# Editing a minibinder along a phosphatase's strand and helix

The surface covered by this 80-residue minibinder consisted of an exposed β-strand, a neighboring helix and the loops around them. It belonged to a tyrosine specific protein phosphatases domain-containing protein from Bacillaceae.

Target sequence: MSVTEMIRGRLYINGKLSAEDWAFVEKHIAAIVNLRTKPDVPPFNFSHRFMIWTPVTIQKEPDIRWVDTLMAQVNHLFDGGYPILIHDTIGVQRLGFVIAAFYMYRFRLSSKDALASVRQKKGDLEPTPNYLKLLDDYQLHLGIRDQRLRARKDFHFPINIV

Starting binder: MRKLSDEELDEFLKRYKGLDVEEVIITEDGIKLRLARMKGIKEIELDINIDDPSKEVLRKLRKAFPDAIIFLFFEDFLRR

Structure prediction before any mutation:
């Protein structure tokens, strides 16, 4: 099974979903976040579930408003107790950005600490330079200060990191 | 476009309870109910904004439409 468990029983990520991945979805997932330009076509009855379909393309590049809205919606589903799968096609760039943004929102991590944390689970996550810039901008939007600066003033690193 | 109050949501759900709803489609432009194949009625479209449904709203929607796929969109899903 190629699905990566980010938060036990709650949050999963992947690239393109294989038949085996869809079997996992049928059994364990209540909500899909699809970042691809192609809609999902589940090979089973997808009733009683949630779907977010918000493709990222050259023509519709994400901005802070998009990120903030997506994170709020995903976290509402998370807080509702719905197991979530976030996926794109390759499972590297967009996925790396979105899952890092989730960790920033949820755990109040800096962009760099969030990315380091998610890469411990899926080492090939690698947002493009423009996504890295957007993660830095999102950190400012969330009001999260640089952990390194806080550490020099004897602050503890404040959060459970998966 | 205005945010849906709790009373308006409850009235909306009460009005449509019992319909065989296959899909609930929530966009920035409103909410759309797609019914199981019924001759003469395919979609009900409402000009109400719940574009960031809270955990409680999601629970109420799931309770009212237990079998529906609930779509939460940022894009014009119907054009893709």
């Amino acid at each position: 099974m190629s699905v990566t468990e980010m938060i036990r029983g709650r949050l999963y990520i992947n690239g393109k979903l294989s038949a085996e991945d869809w079997a996992f979805v049928e059994k364990h997932i209540a909500a899909i976040v699809n970042l691809r330009t192609k809609p999902d076509v589940p090979p089973f009855n997808f009733s009683h579930r949630f779907m977010i379909w918000t493709p990222v393309t050259i023509q519709k590049e994400p901005d802070i408003r998009w990120v903030d809205t997506l994170m709020a919606q995903v976290n509402h589903l998370f807080d509702g107790g719905y197991p979530i799968l976030i996926h794109d096609t390759i499972g590297v760039q967009r996925l790396g950005f979105v899952i890092a943004a989730f960790y920033m929102y949820r755990f109040r991590l800096s962009s760099k600490d969030a990315l380091a944390s998610v890469r411990q689970k899926k080492g090939d996550l690698e947002p493009t330079p423009n996504y890295l810039k957007l993660l830095d901008d999102y950190q400012l939007h969330l009001g999260i200060r640089d952990q390194r600066l806080r550490a020099r003033k004897d602050f503890h690193f404040p959060i459970n990191i998966v | 476009m205005r945010k849906l109050s709790d009373e308006e949501l409850d009235e909306f759900l009460k009005r449509y309870k019992g319909l065989d709803v296959e899909e609930v489609i929530i966009t920035e432009d409103g909410i759309k109910l797609r019914l199981a194949r019924m001759k003469g009625i395919k979609e009900i479209e409402l000009d109400i904004n719940i574009d960031d449904p809270s955990k409680e709203v999601l629970r109420k929607l799931r309770k009212a439409f237990p079998d529906a796929i609930i779509f939460l969109f940022f894009e014009d899903f119907l054009r893709r």

The binder's fourth strand paired with the target's strand, while its second helix lay against the target's helix. Each edit was made to the running best. Every structure and outcome here came from a structure prediction model, and none was measured in a lab.

## 1. Pro66Lys

The binder's Pro66 sat in the loop before the fourth strand, grazing the target's His48. Predicted binding went down with lysine. The model could not place the variant reliably, perhaps because the loop needed proline's rigidity.

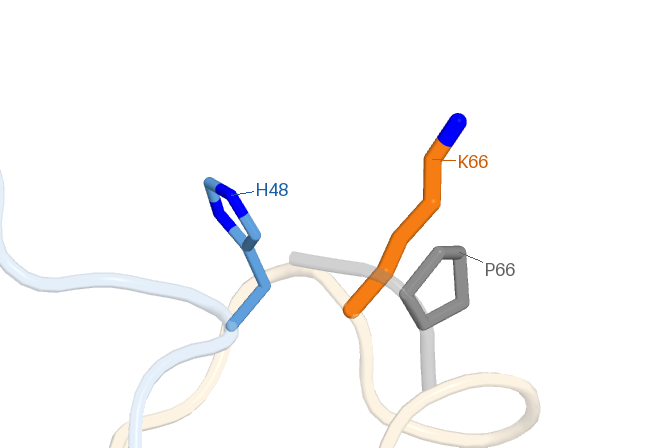
Pro66Lys near His48, with the old side chain in gray, the new one in orange and target residues in blue. Only one of the repeated predictions is pictured each time, with dashes for its possible hydrogen bonds; the discussion ignores those that don't recur across predictions.

## 2. Phe74Tyr

Phe74, on the binder's fourth strand, rested against the target's Thr54, Thr69, Leu70 and Gln73. Tyrosine brought no real change in predicted binding. Its ring met the target's Trp53 instead, and the binder's Asp52 and Pro53 picked up target Gln73, possibly offsetting the lost packing.

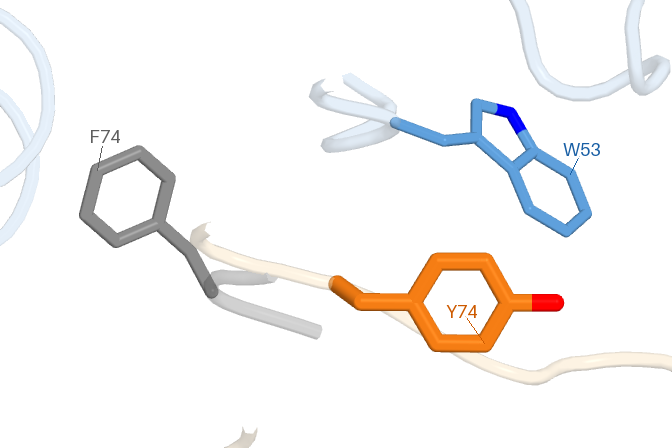
Phe74Tyr beside target Trp53, with the old binder laid onto the new pose.

## 3. Leu58Glu

From the binder's second helix, Leu58 nestled against the target's Phe50, His76 and Leu77. Glutamate sharply weakened the predicted interaction. No dependable pose emerged, probably because burying a charge in this largely hydrophobic patch was costly.

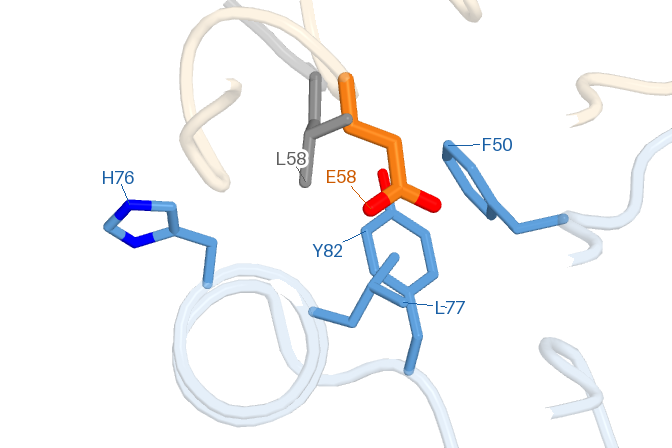
Leu58Glu laid onto the earlier pose, with target Phe50, His76, Leu77 and Tyr82.

## 4. Phe71Lys

Phe71, midway along the binder's pairing strand, lay against the target's Met51. Taken on its own, lysine appeared to disfavor binding in the model. The variant's placement was uncertain, but a charged chain was likely a poorer partner for methionine than a broad aromatic face.

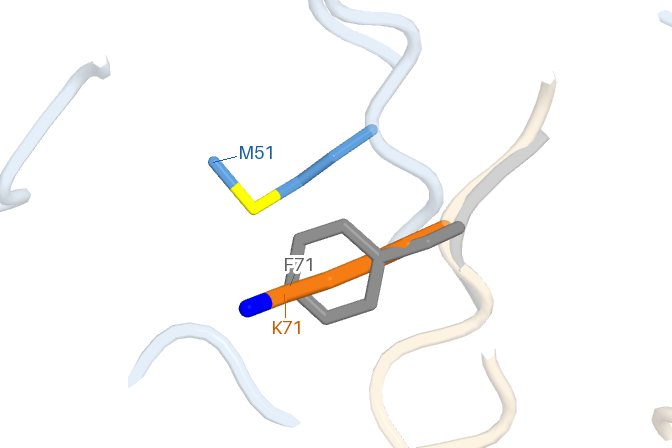
Phe71Lys beside target Met51.

## 5. Glu75Lys

In the loop after the strand, the binder's Glu75 touched the target's Pro55 and formed a salt bridge with its Lys60. Reversing the charge produced a tie in predicted binding. Lysine only brushed the target's Trp53, and the binder's Phe77 lost contact with that ring. The salt bridge apparently contributed little.

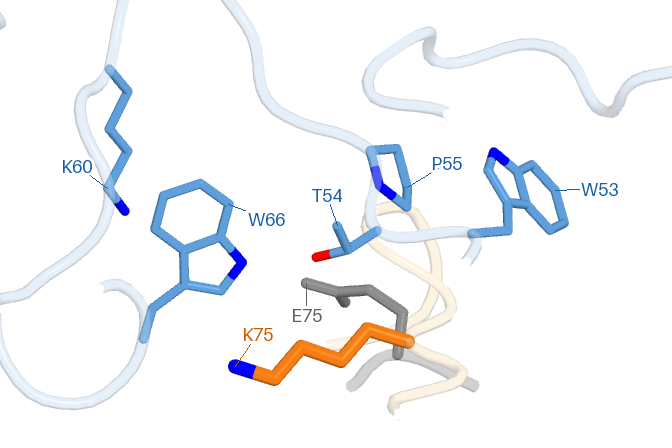
Glu75Lys with target Trp53, Thr54, Pro55, Lys60 and Trp66.

## 6. Ile70Ala

The binder's Ile70 made backbone hydrogen bonds with the target's Arg49 and Met51, and its side chain leaned on Phe50. With alanine, predicted binding fell steeply and the model found no convincing arrangement. Alanine can make the same backbone bonds, so the likely loss was isoleucine's hydrophobic bulk and preference for strands.

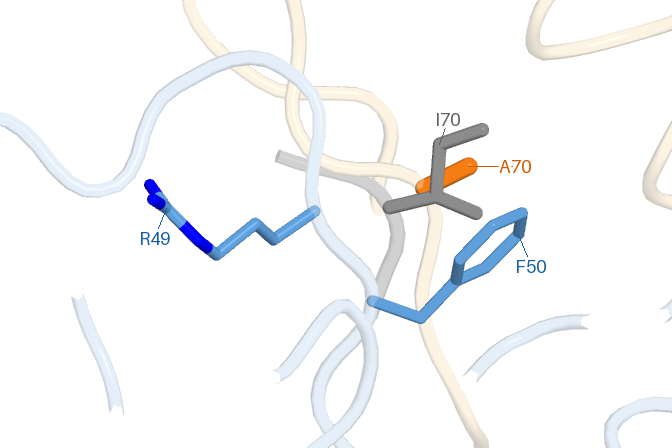
Ile70Ala laid onto the earlier pose, with target Arg49 and Phe50.

## 7. Lys55Leu

Lys55, in the binder's second helix, lay over the target's Asp79 and Gly80. Leucine gave a large predicted improvement and became the running best.

It touched the same residues, but its neighbors shifted. The binder's Asp52 switched its hydrogen bond from target His76 to Gln73, Pro53 also engaged Gln73, and Leu58 lost contact with target His76 and Leu77. Lysine had shown no salt bridge to Asp79, so a compact, helix-friendly hydrophobe may have suited this spot better.

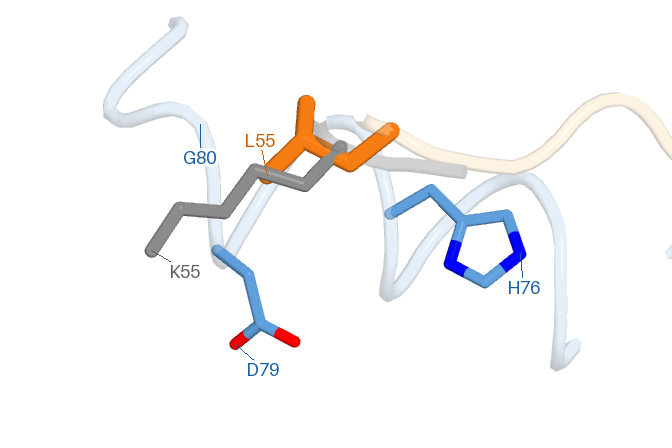
Lys55Leu with target His76, Asp79 and Gly80.

## 8. Ala68Lys

Just before the strand, the binder's Ala68 shared a backbone hydrogen bond with the target's His48. Lysine greatly weakened the modelled interaction and left the pose unresolved. A backbone contact did not explain this, though a long, charged side chain may have disturbed the loop.

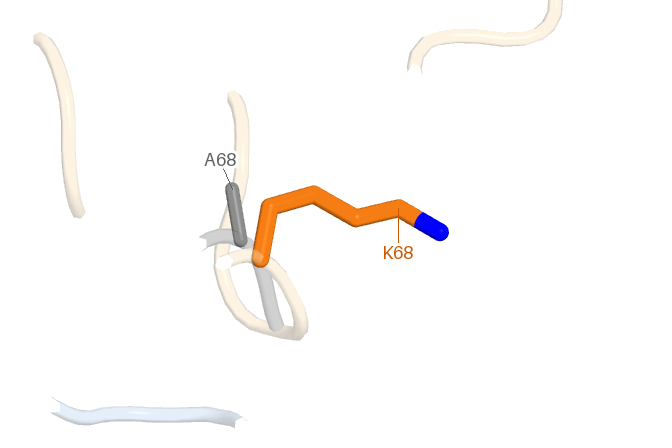
Ala68Lys, with no target residue close enough to be drawn.

## 9. Arg62Trp

Arg62 reached from the binder's second helix to hydrogen-bond with the backbone of the target's His48 and Arg49, also resting on His48. Tryptophan appeared to disfavor binding in the prediction.

It still bonded to His48 and added packing against target Phe50 and Tyr82, but the bond to Arg49 disappeared. So did backbone bonds from the binder's Asp67 to target His48 and from Leu72 to target Trp53. The bulky ring may have pushed the paired backbones out of alignment.

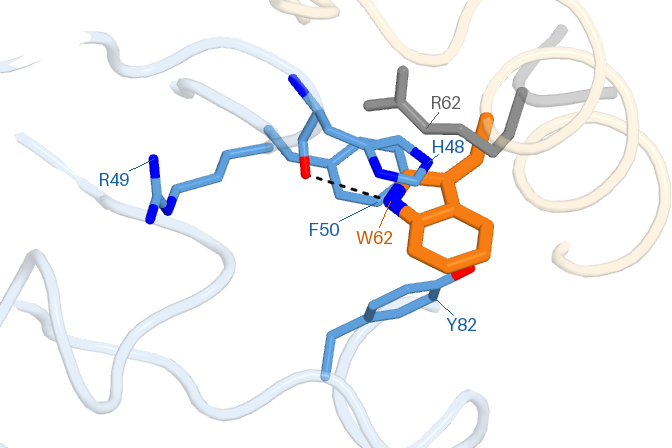
Arg62Trp with target His48, Arg49, Phe50 and Tyr82.

## 10. Ile69Phe

Ile69, at the start of the binder's pairing strand, touched the target's Phe46. Against phenylalanine, the running best held a large predicted advantage.

The ring kept Phe46 and reached target Met51. The binder's Phe71 and Phe73 also gained contacts, while Phe74 lost target Leu70. These changes did not explain so large a drop, though isoleucine's branched shape may have suited the strand better.

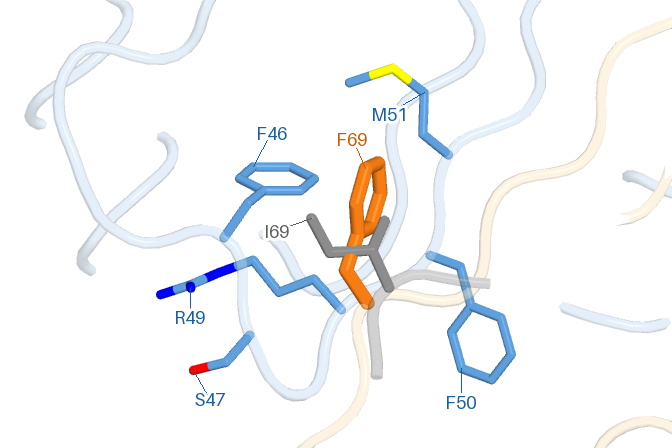
Ile69Phe with target Phe46, Ser47, Arg49, Phe50 and Met51.

## 11. Leu72Phe

The binder's Leu72 paired its backbone with the target's Met51 and Trp53, its side chain meeting Ile52 and Gln73. Predicted binding went up with phenylalanine, making this design the running best.

The ring kept those contacts and added Thr69 on the target's helix. The binder's Phe71, Phe73 and Asp76 also gained target Trp53, Pro55 and Pro62, respectively. The larger side chain probably filled the space between the target's strand and helix more fully.

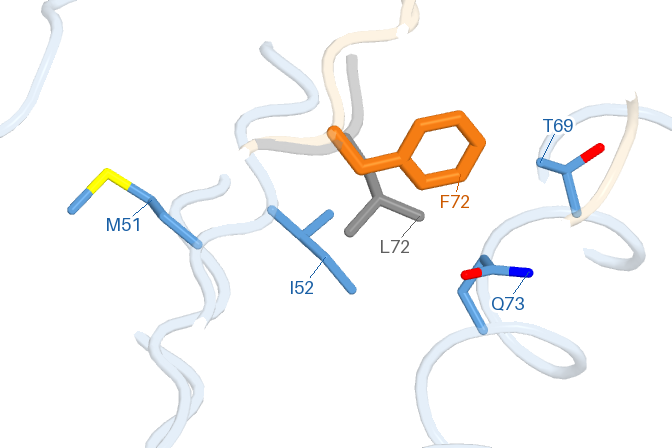
Leu72Phe with target Met51, Ile52, Thr69 and Gln73.

## 12. Leu78Phe

Leu78, in the binder's tail, made only glancing contact with the target's Glu61. Phenylalanine left predicted binding essentially unchanged. It settled against target Asp63, and the binder's Asp76 no longer sat near that like charge. This acidic rim probably offered an aromatic ring little to gain.

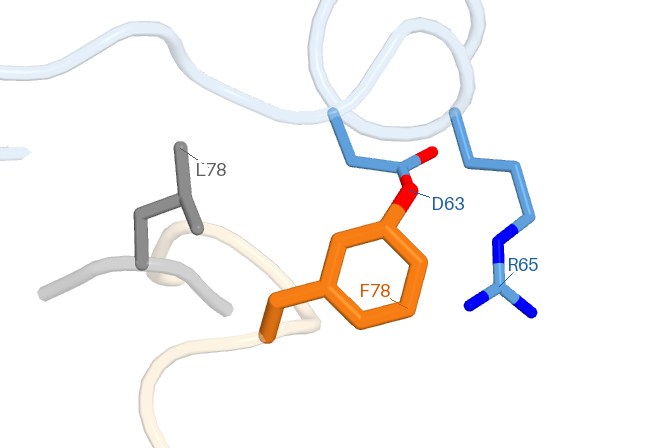
Leu78Phe with target Asp63 and Arg65, the old binder laid onto the new pose.

## 13. Pro66Lys

This edit returned on the binder carrying Leu55 and Phe72, where Pro66 still skimmed the target's His48. It severely weakened the predicted interaction.

Residue 66 now touched His48 and hydrogen-bonded to it through its own backbone. However, the binder's Asp67 lost its backbone bond to His48, and Arg62 lost its bond to target Arg49. Removing proline seemed to rearrange the loop at its neighbors' expense.

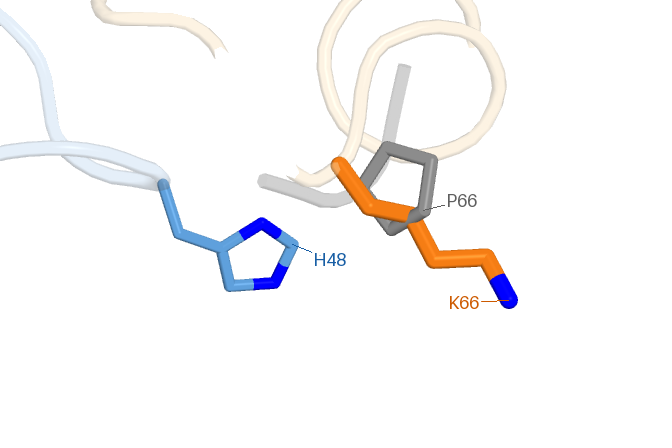
Pro66Lys beside target His48.

## 14. Ser54Asn

Ser54, just before the binder's second helix, lay at the fringe of the target's His76. Asparagine appeared neutral for predicted binding. It made fuller contact with His76 but no hydrogen bond to it, which may be why the swap mattered little.

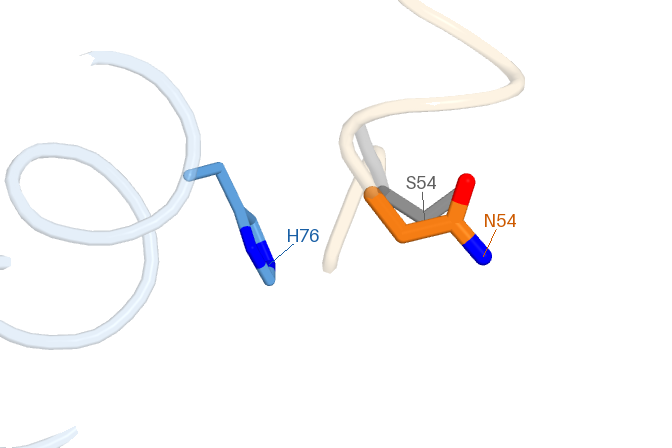
Ser54Asn beside target His76.

## 15. Ile69Ala

Here the binder's Ile69, next to the target's Phe46, was shortened to alanine. The predicted advantage went to the running best.

Alanine still touched Phe46, but the binder's Arg62 lost its bond to target His48, Phe71 traded target Trp53 for Phe46, and Phe72 lost target Gln73. With both larger and smaller replacements faring worse, isoleucine's size and branching seemed to matter.

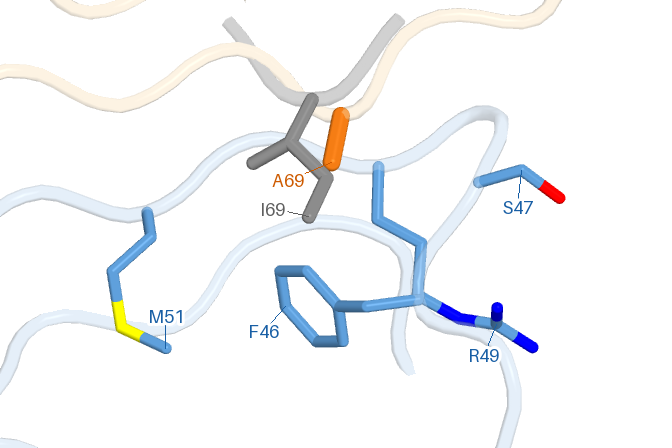
Ile69Ala with target Phe46, Ser47, Arg49 and Met51.

## 16. Pro53Ala

The binder's loop residue Pro53 rested on the target's Gln73 and hydrogen-bonded to it through its backbone. Predicted binding stayed put with alanine. The packing disappeared, but the backbone bond survived and another reached target His76, while the binder's Ile50 also bonded to Gln73. This proline's ring was apparently dispensable.

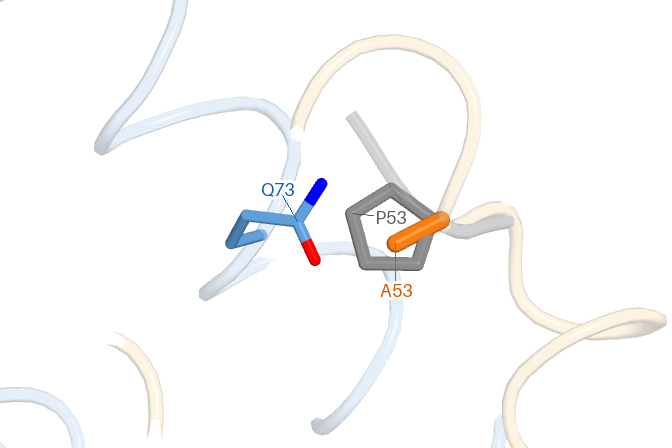
Pro53Ala beside target Gln73.

## 17. Pro53Tyr

The same binder proline, with its packing and backbone bond to the target's Gln73, was changed to tyrosine. This was a predicted improvement and became the running best. Only the backbone bond remained, so the contacts did not explain the gain. Since alanine had tied, the benefit presumably came from tyrosine itself, beyond the removal of proline.

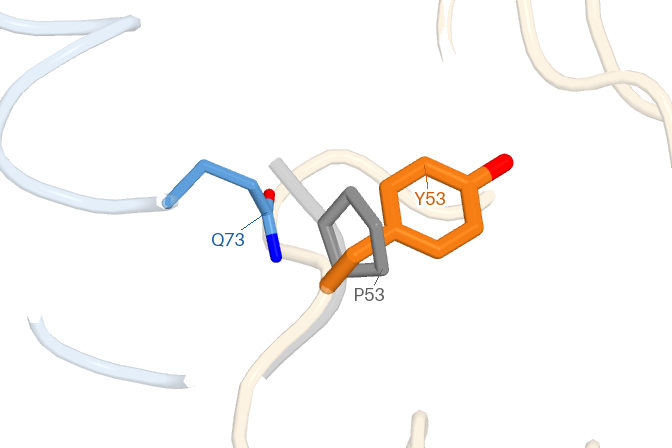
Pro53Tyr beside target Gln73.

## 18. Pro66Ala

The binder's Pro66, lightly touching the target's His48, was replaced with alanine. The modelled interaction became much weaker, with no trustworthy pose. A small neutral residue had now lost ground here, as a long charged one had, suggesting that proline's constraint on the backbone was what counted.

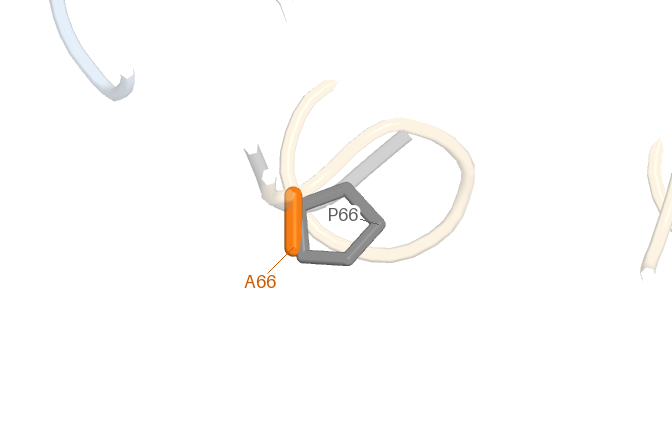
Pro66Ala laid onto the earlier pose, with no target residue close enough to be drawn.

## What this target wants from a binder

The best design combined Pro53Tyr/Lys55Leu/Leu72Phe. It had a confidently modelled interface and was predicted to bind far better than the starting binder.

Final binder: MRKLSDEELDEFLKRYKGLDVEEVIITEDGIKLRLARMKGIKEIELDINIDDYSLEVLRKLRKAFPDAIIFFFFEDFLRR

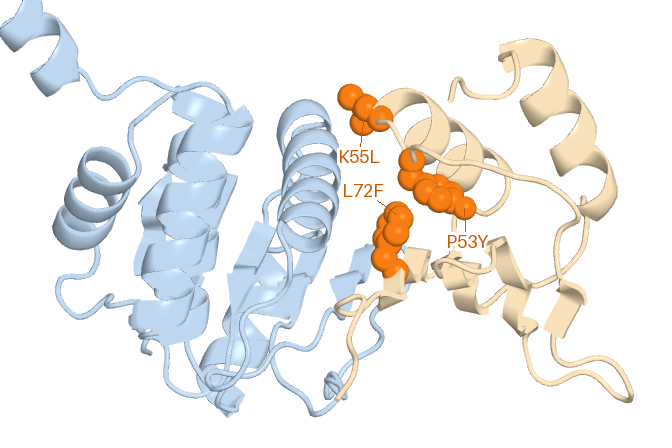
The final complex, with the target in pale blue, the binder in pale orange and the changed side chains as orange spheres.

The predictions favored a hydrophobic binder strand paired with the target's backbone from Arg49 to Trp53. They preferred isoleucine at binder positions 69 and 70, against target Phe46 and Phe50, and phenylalanine at 71 and 72, against target Met51, Trp53 and Ile52. Binder position 74 accepted phenylalanine or tyrosine.

On the binder's helix, the predictions favored leucine at 55, over target Asp79 and Gly80, and at 58, against target Phe50, His76 and Leu77. Arginine suited 62, where it bonded to the target's backbone. In the binder's loops, they favored Pro66, Ala68 and, for unclear reasons, Tyr53, while positions 54, 75 and 78 tolerated the swaps tried.

The changes to avoid in the binder, by these predictions, were a charge at 58 or 71, a long lysine at 68, a bulky ring at 62 or 69, trimming either strand isoleucine, and losing the proline at 66.